Researcher: A lone tryptophan marks this site on our target, a tail assembly chaperone from Xanthomonadaceae.

The target's sequence is: MARIKLLKTRTVVRPCELTQFDEDGKAHQFKVRIRFVVISREQWEAMTNSDDDRLLYDVVVDRIEDEIEGDDGSVLTPEDAKAAIRGDLSLTAQVVDHFMELNFGAAAKNARRSRAR

The starting minibinder is: NKKKKRRRKKYLIQQIIIYAFLVIQRLKLIKERSGTEDIKELLEIMKEFLSYMKEVDKKVENGEDDDYDFDVDELEELLEFLIDLYEELIESQ

Modeller: Every structure and outcome here is computed, and none is measured.

Researcher: The first candidate puts leucine in place of the binder's Phe21, isoleucine in place of Glu32, glutamine in place of Glu80 and aspartate in place of Glu87. Good idea or bad?

Modeller: On helix 1, Phe21 nestles against target Trp44, Met47, Thr48 and Leu56, and Glu32 pairs with target Arg86. The others lack steady partners. Bad idea: predicted binding drops sharply. Leu21 only grazes target Met47 and Thr48, while Ile32 trades the salt bridge for contact with target Leu55. Either loss could matter.

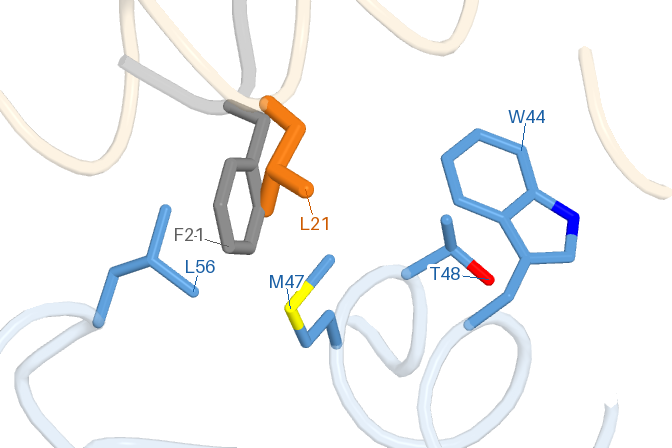
Leucine (orange) in place of Phe21 (gray), with target Trp44, Met47, Thr48 and Leu56 (blue). In every panel, a dashed line is a polar contact in that particular model; only those that persist from model to model count as bonds in the text.

Researcher: How does leucine in place of Lys28 compare with the template, our best design so far?

Modeller: Lys28 hydrogen-bonds to the target backbone at Asp52 and Arg54 and lies against Asp53 and Leu55. The candidate probably underperforms badly. It has no reliable pose, perhaps because leucine cannot hydrogen-bond to that loop.

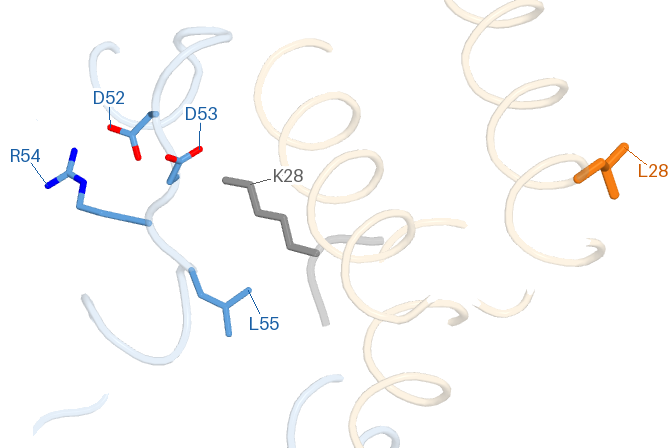
Leucine in place of Lys28, overlaid on the template's pose, with target Asp52 through Leu55.

Researcher: Is binding enhanced by lysine in place of Gln15?

Modeller: Gln15, on helix 1, just brushes target Ala107. No, predicted binding is greatly diminished. The binder's placement becomes uncertain, which so slight a contact doesn't explain.

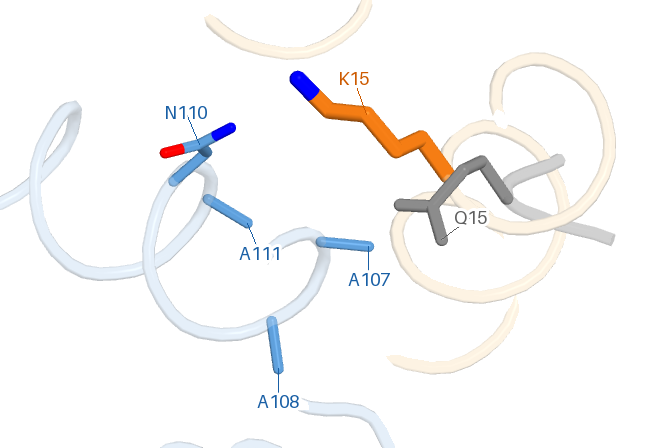
Lysine in place of Gln15, with target Ala107, Ala108, Asn110 and Ala111.

Researcher: Does methionine in place of Phe21 leave binding better or worse?

Modeller: That removes the ring lying against target Trp44, Met47, Thr48 and Leu56. Worse, by prediction. Methionine keeps all those partners except Leu56, suggesting that a broad ring spans this patch better than a flexible chain.

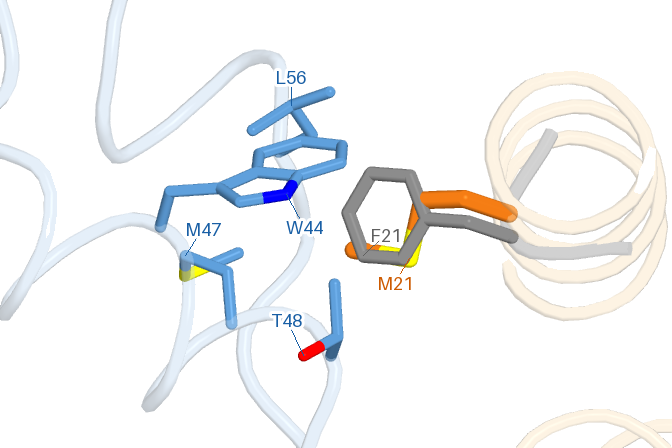
Methionine in place of Phe21, with target Trp44, Met47, Thr48 and Leu56.

Researcher: Any penalty from glycine in place of Arg26, glutamate in place of Ile30, arginine in place of Leu50 and lysine in place of Glu80?

Modeller: Arg26 rests on target Leu89 and Ala93, Ile30 grazes that leucine, and Leu50, on helix 2, meets target Thr48. Glu80 has no steady partner. Yes, a large predicted penalty. No dependable pose emerges. Glycine may loosen the helix, or the new charges may be costly to bury.

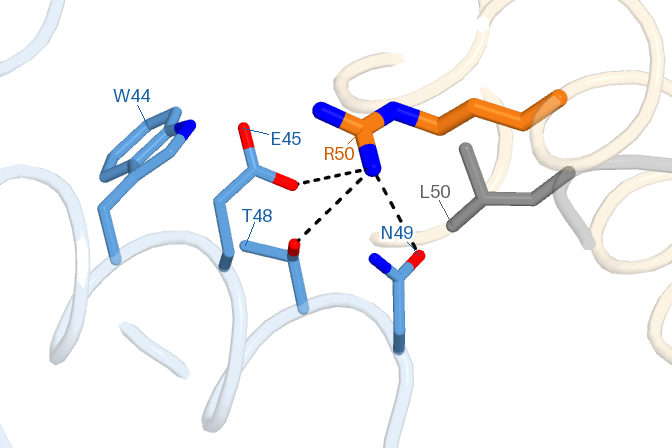
Arginine in place of Leu50, with target Trp44, Glu45, Thr48 and Asn49.

Researcher: Does tryptophan in place of Leu29 reduce affinity?

Modeller: Leu29, on helix 1, sits among target Leu55, Leu89 and Thr92. Yes, it greatly reduces predicted affinity. The binder cannot be placed reliably, possibly because the double ring is too bulky for that space.

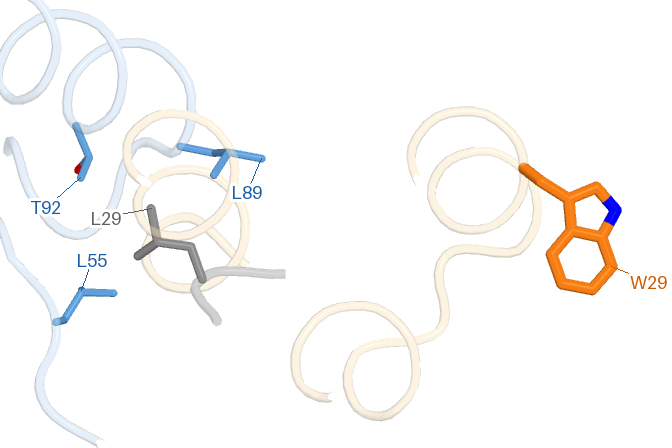
Tryptophan in place of Leu29, overlaid on the template's pose, with target Leu55, Leu89 and Thr92.

Researcher: Glutamine in place of Arg26: good idea or bad?

Modeller: That arginine lies against target Leu89 and Ala93. Good idea: predicted affinity rises greatly, and this becomes the template. Gln26 hydrogen-bonds to target Leu89's backbone, while binder Ile18, Leu29 and Ile30 gain contact with target Met100, Arg86 and Leu89, respectively. A smaller, neutral side chain that still supports a helix may let helix 1 settle against this nonpolar surface.

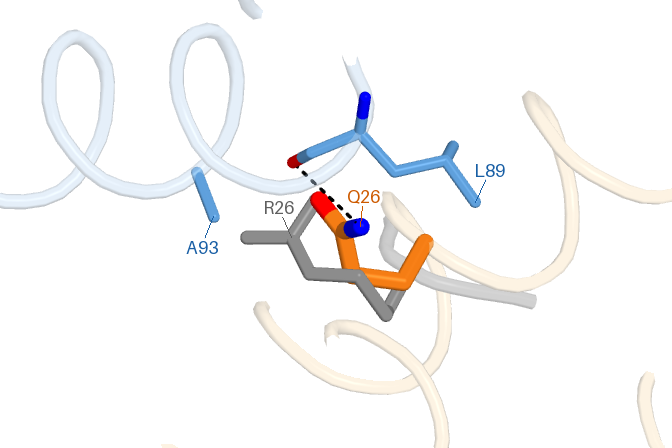
Glutamine in place of Arg26, with target Leu89 and Ala93.

Researcher: How does a candidate fare with serine in place of Gln15, tryptophan in place of Ile18, valine in place of Gln25 and glutamine in place of Lys54?

Modeller: Gln15 and Gln25 hydrogen-bond to the target backbone at Ala107 and Leu56, respectively. Ile18 touches target Met100, and Lys54, on helix 2, bonds to target Thr48 and Asn49. It probably falls far short of the template. Its pose is uncertain; crowding by tryptophan or lost hydrogen bonds could be responsible.

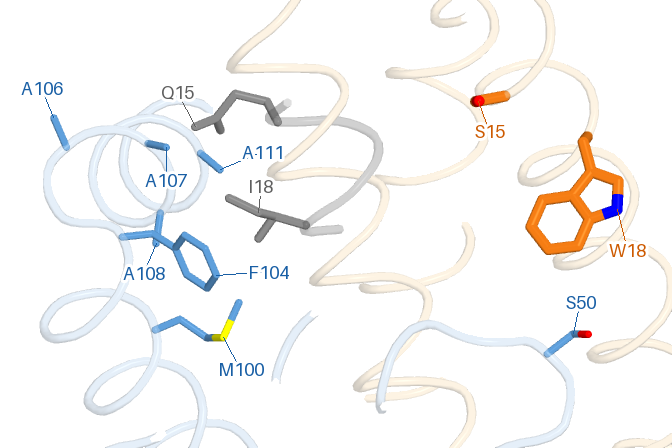
Tryptophan in place of Ile18 and serine in place of Gln15, overlaid on the template's pose, with target residues including Met100, Phe104 and Ala107.

Researcher: Is binding enhanced by tryptophan in place of Phe21, phenylalanine in place of Leu22, glycine in place of Glu32 and methionine in place of Asp84?

Modeller: Phe21 covers the target's Trp44 patch, and Leu22 skims target Val96, Asp97 and Met100. Glu32 pairs with target Arg86 but sits near the like-charged Asp58. Binder Asp84 has no regular partner. No, expected binding is much diminished. No convincing pose appears, perhaps because larger rings crowd the interface while glycine gives up a salt bridge.

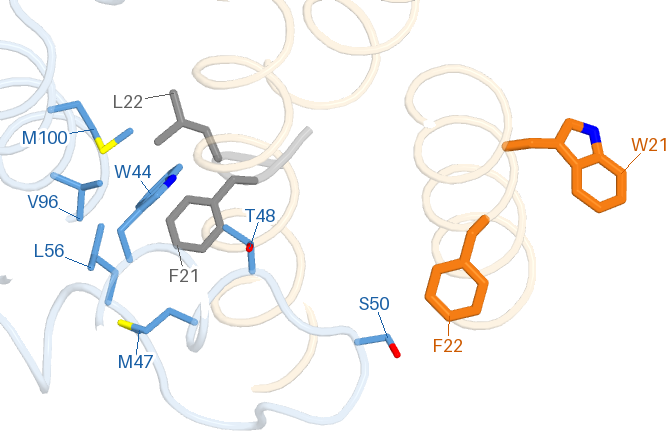
Tryptophan in place of Phe21 and phenylalanine in place of Leu22, overlaid on the template's pose, with target residues including Trp44, Leu56 and Met100.

Researcher: Take lysine in place of Gln15, glutamine in place of Tyr19, arginine in place of Asp57 and arginine in place of Tyr86. Better or worse?

Modeller: Gln15 bonds to target Ala107, and Tyr19 brushes target Ala108, Ala111 and Arg112. Asp57, on helix 2, lacks a steady partner, while Tyr86, on helix 3, touches target Ala93 and hydrogen-bonds to Asp97. Better, by prediction, and all four mutations enter the template. Binder Arg57 forms a salt bridge with target Glu45. Binder Arg86 forms another with target Asp97 and bonds to Ala93's backbone. Lys15 and Gln19 make little contact. The charge pairs plausibly explain the gain, especially as Lys15 alone hurts the starting design, but neither arginine is tested separately.

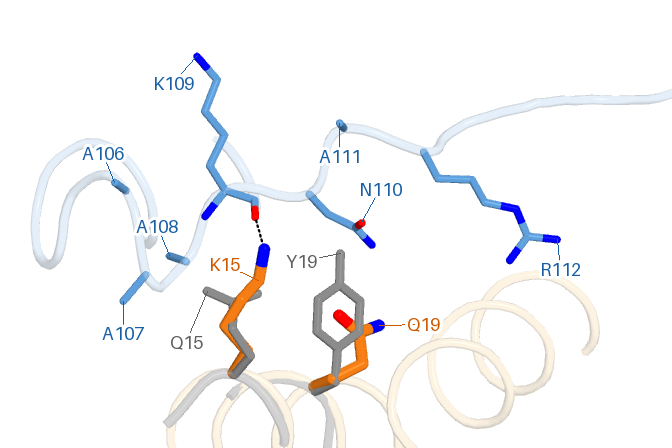
Lysine in place of Gln15 and glutamine in place of Tyr19, with target Ala106 through Arg112.

Researcher: Any penalty from tryptophan in place of Gln25, isoleucine in place of Gln26, tyrosine in place of Leu29 and asparagine in place of Lys54?

Modeller: Gln25 bonds to target Leu56, Gln26 now only grazes target Leu89 and Ala93, Leu29 sits among target Leu55, Arg86, Leu89 and Thr92, and Lys54 bonds to target Thr48 and Asn49. Yes, a heavy computed penalty. The pose is unreliable, which again suggests little room for added bulk along helix 1.

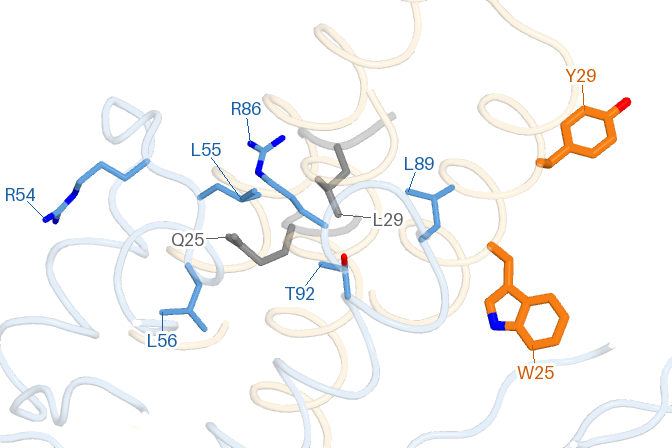
Tryptophan in place of Gln25 and tyrosine in place of Leu29, overlaid on the template's pose, with target residues including Leu55, Leu56 and Leu89.

Researcher: Does aspartate in place of Glu80 reduce affinity?

Modeller: Glu80, on helix 3, makes no lasting target contact. No, predicted affinity stays about the same, and the template stands. Asp80 pairs with target Arg115, but such a peripheral salt bridge may be worth little in water.

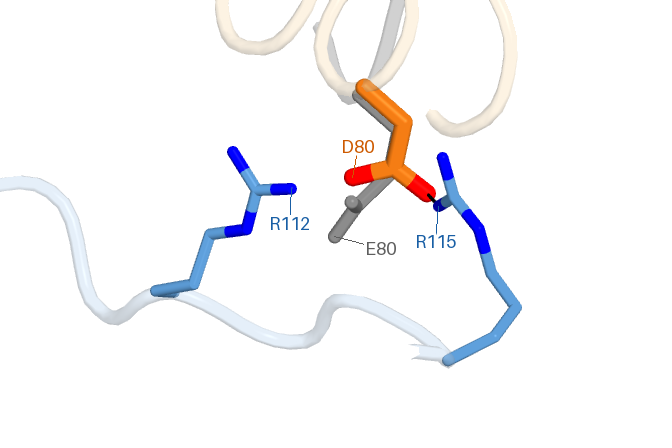
Aspartate in place of Glu80, with target Arg112 and Arg115.

Researcher: Glutamate in place of Lys54, aspartate in place of Glu80, glutamate in place of Asp84 and proline in place of binder Arg86: good idea or bad?

Modeller: Lys54 bonds to target Thr48 and Asn49, and that arginine to target Ala93 and Asp97. The others lack steady partners. Bad idea: modelled binding falls steeply. None of the new residues holds a contact, and Arg57 loses its bridge to target Glu45. That acid may repel Glu54, and proline probably distorts helix 3.

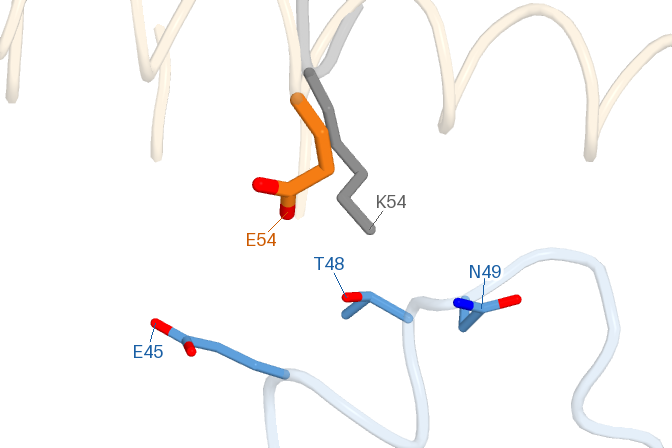
Glutamate in place of Lys54, with target Glu45, Thr48 and Asn49.

Researcher: How does lysine in place of Leu22 compare?

Modeller: Leu22, on helix 1, lightly touches target Val96, Asp97 and Met100. The candidate probably matches the template, which stays. Lys22 pairs with target Asp97, rests on Met100 and bonds to Ala108's backbone. Binder Ile18 loses contact with target Trp44, which may offset those gains, as may the cost of stripping water from lysine.

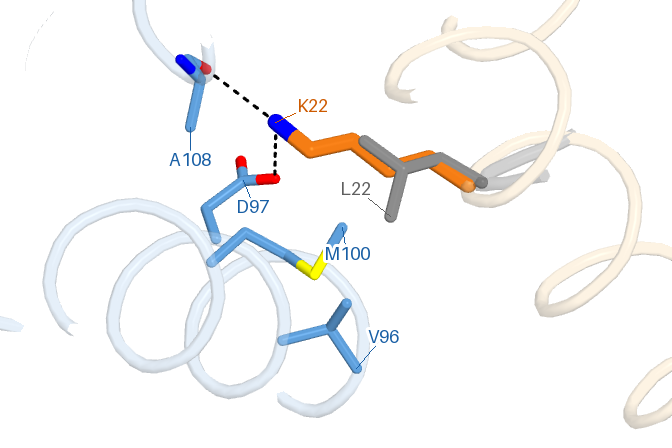
Lysine in place of Leu22, with target Val96, Asp97, Met100 and Ala108.

Researcher: Is binding enhanced by valine in place of Ile30, arginine in place of both Lys47 and Lys54, and leucine in place of Ile90?

Modeller: Ile30 touches target Leu89, Lys47 bonds to target Ser50, Lys54 to target Thr48 and Asn49, and Ile90 meets target Ser90 and Ala93. No, predicted binding is strongly diminished. Arg47 adds a bond to target Asp52's backbone, but Val30, Arg54 and Leu90 lose target Leu89, Asn49 and Ser90, respectively. Shape seems to matter even when chemistry is conserved.

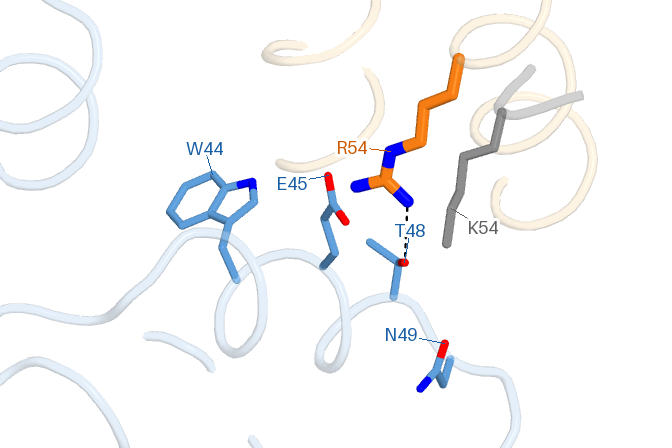
Arginine in place of Lys54, with target Trp44, Glu45, Thr48 and Asn49.

Researcher: Does asparagine in place of Leu22 leave binding better or worse?

Modeller: That leucine skims target Val96, Asp97 and Met100. Neither; predicted binding looks about equal, so the template stays. Asn22 brushes the same residues, suggesting a tolerant position.

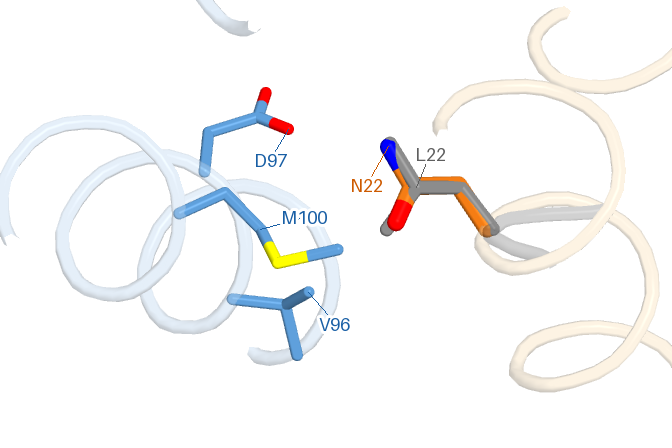
Asparagine in place of Leu22, with target Val96, Asp97 and Met100.

Researcher: Which design is best overall?

Modeller: The one carrying Lys15, Gln19, Gln26, Arg57 and Arg86, predicted to bind far better than the start.

Its sequence is: NKKKKRRRKKYLIQKIIIQAFLVIQQLKLIKERSGTEDIKELLEIMKEFLSYMKEVRKKVENGEDDDYDFDVDELEELLEFLIDLREELIESQ

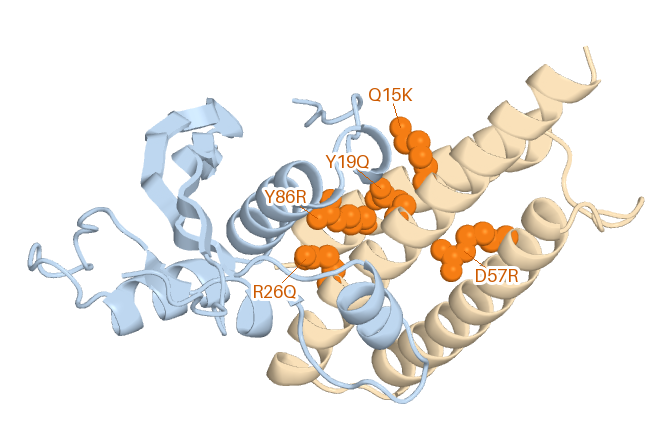
The final complex, with the target pale blue, the binder pale orange and the mutated side chains as orange spheres.

Researcher: What does this target want from a binder?

Modeller: The predictions favor a closely fitted helix 1, with Phe21 on the target's Trp44 patch, Leu29 between target Leu55 and Leu89, and Ile18 and Ile30 adding nonpolar contact. Binder Gln25 and Lys28 supply hydrogen bonds to the target backbone, Glu32 pairs with target Arg86, and position 26 prefers glutamine to arginine.

On the other helices, they favor Lys54 reaching target Thr48 and Asn49, and probably arginines at 57 and 86 facing target Glu45 and Asp97. They disfavor leucine or methionine at 21, leucine at 28 and bulky rings at 29. Glycine or proline in these helices looks risky, though neither is tested alone, and extra salt bridges from positions 22 or 80 bring no predicted gain.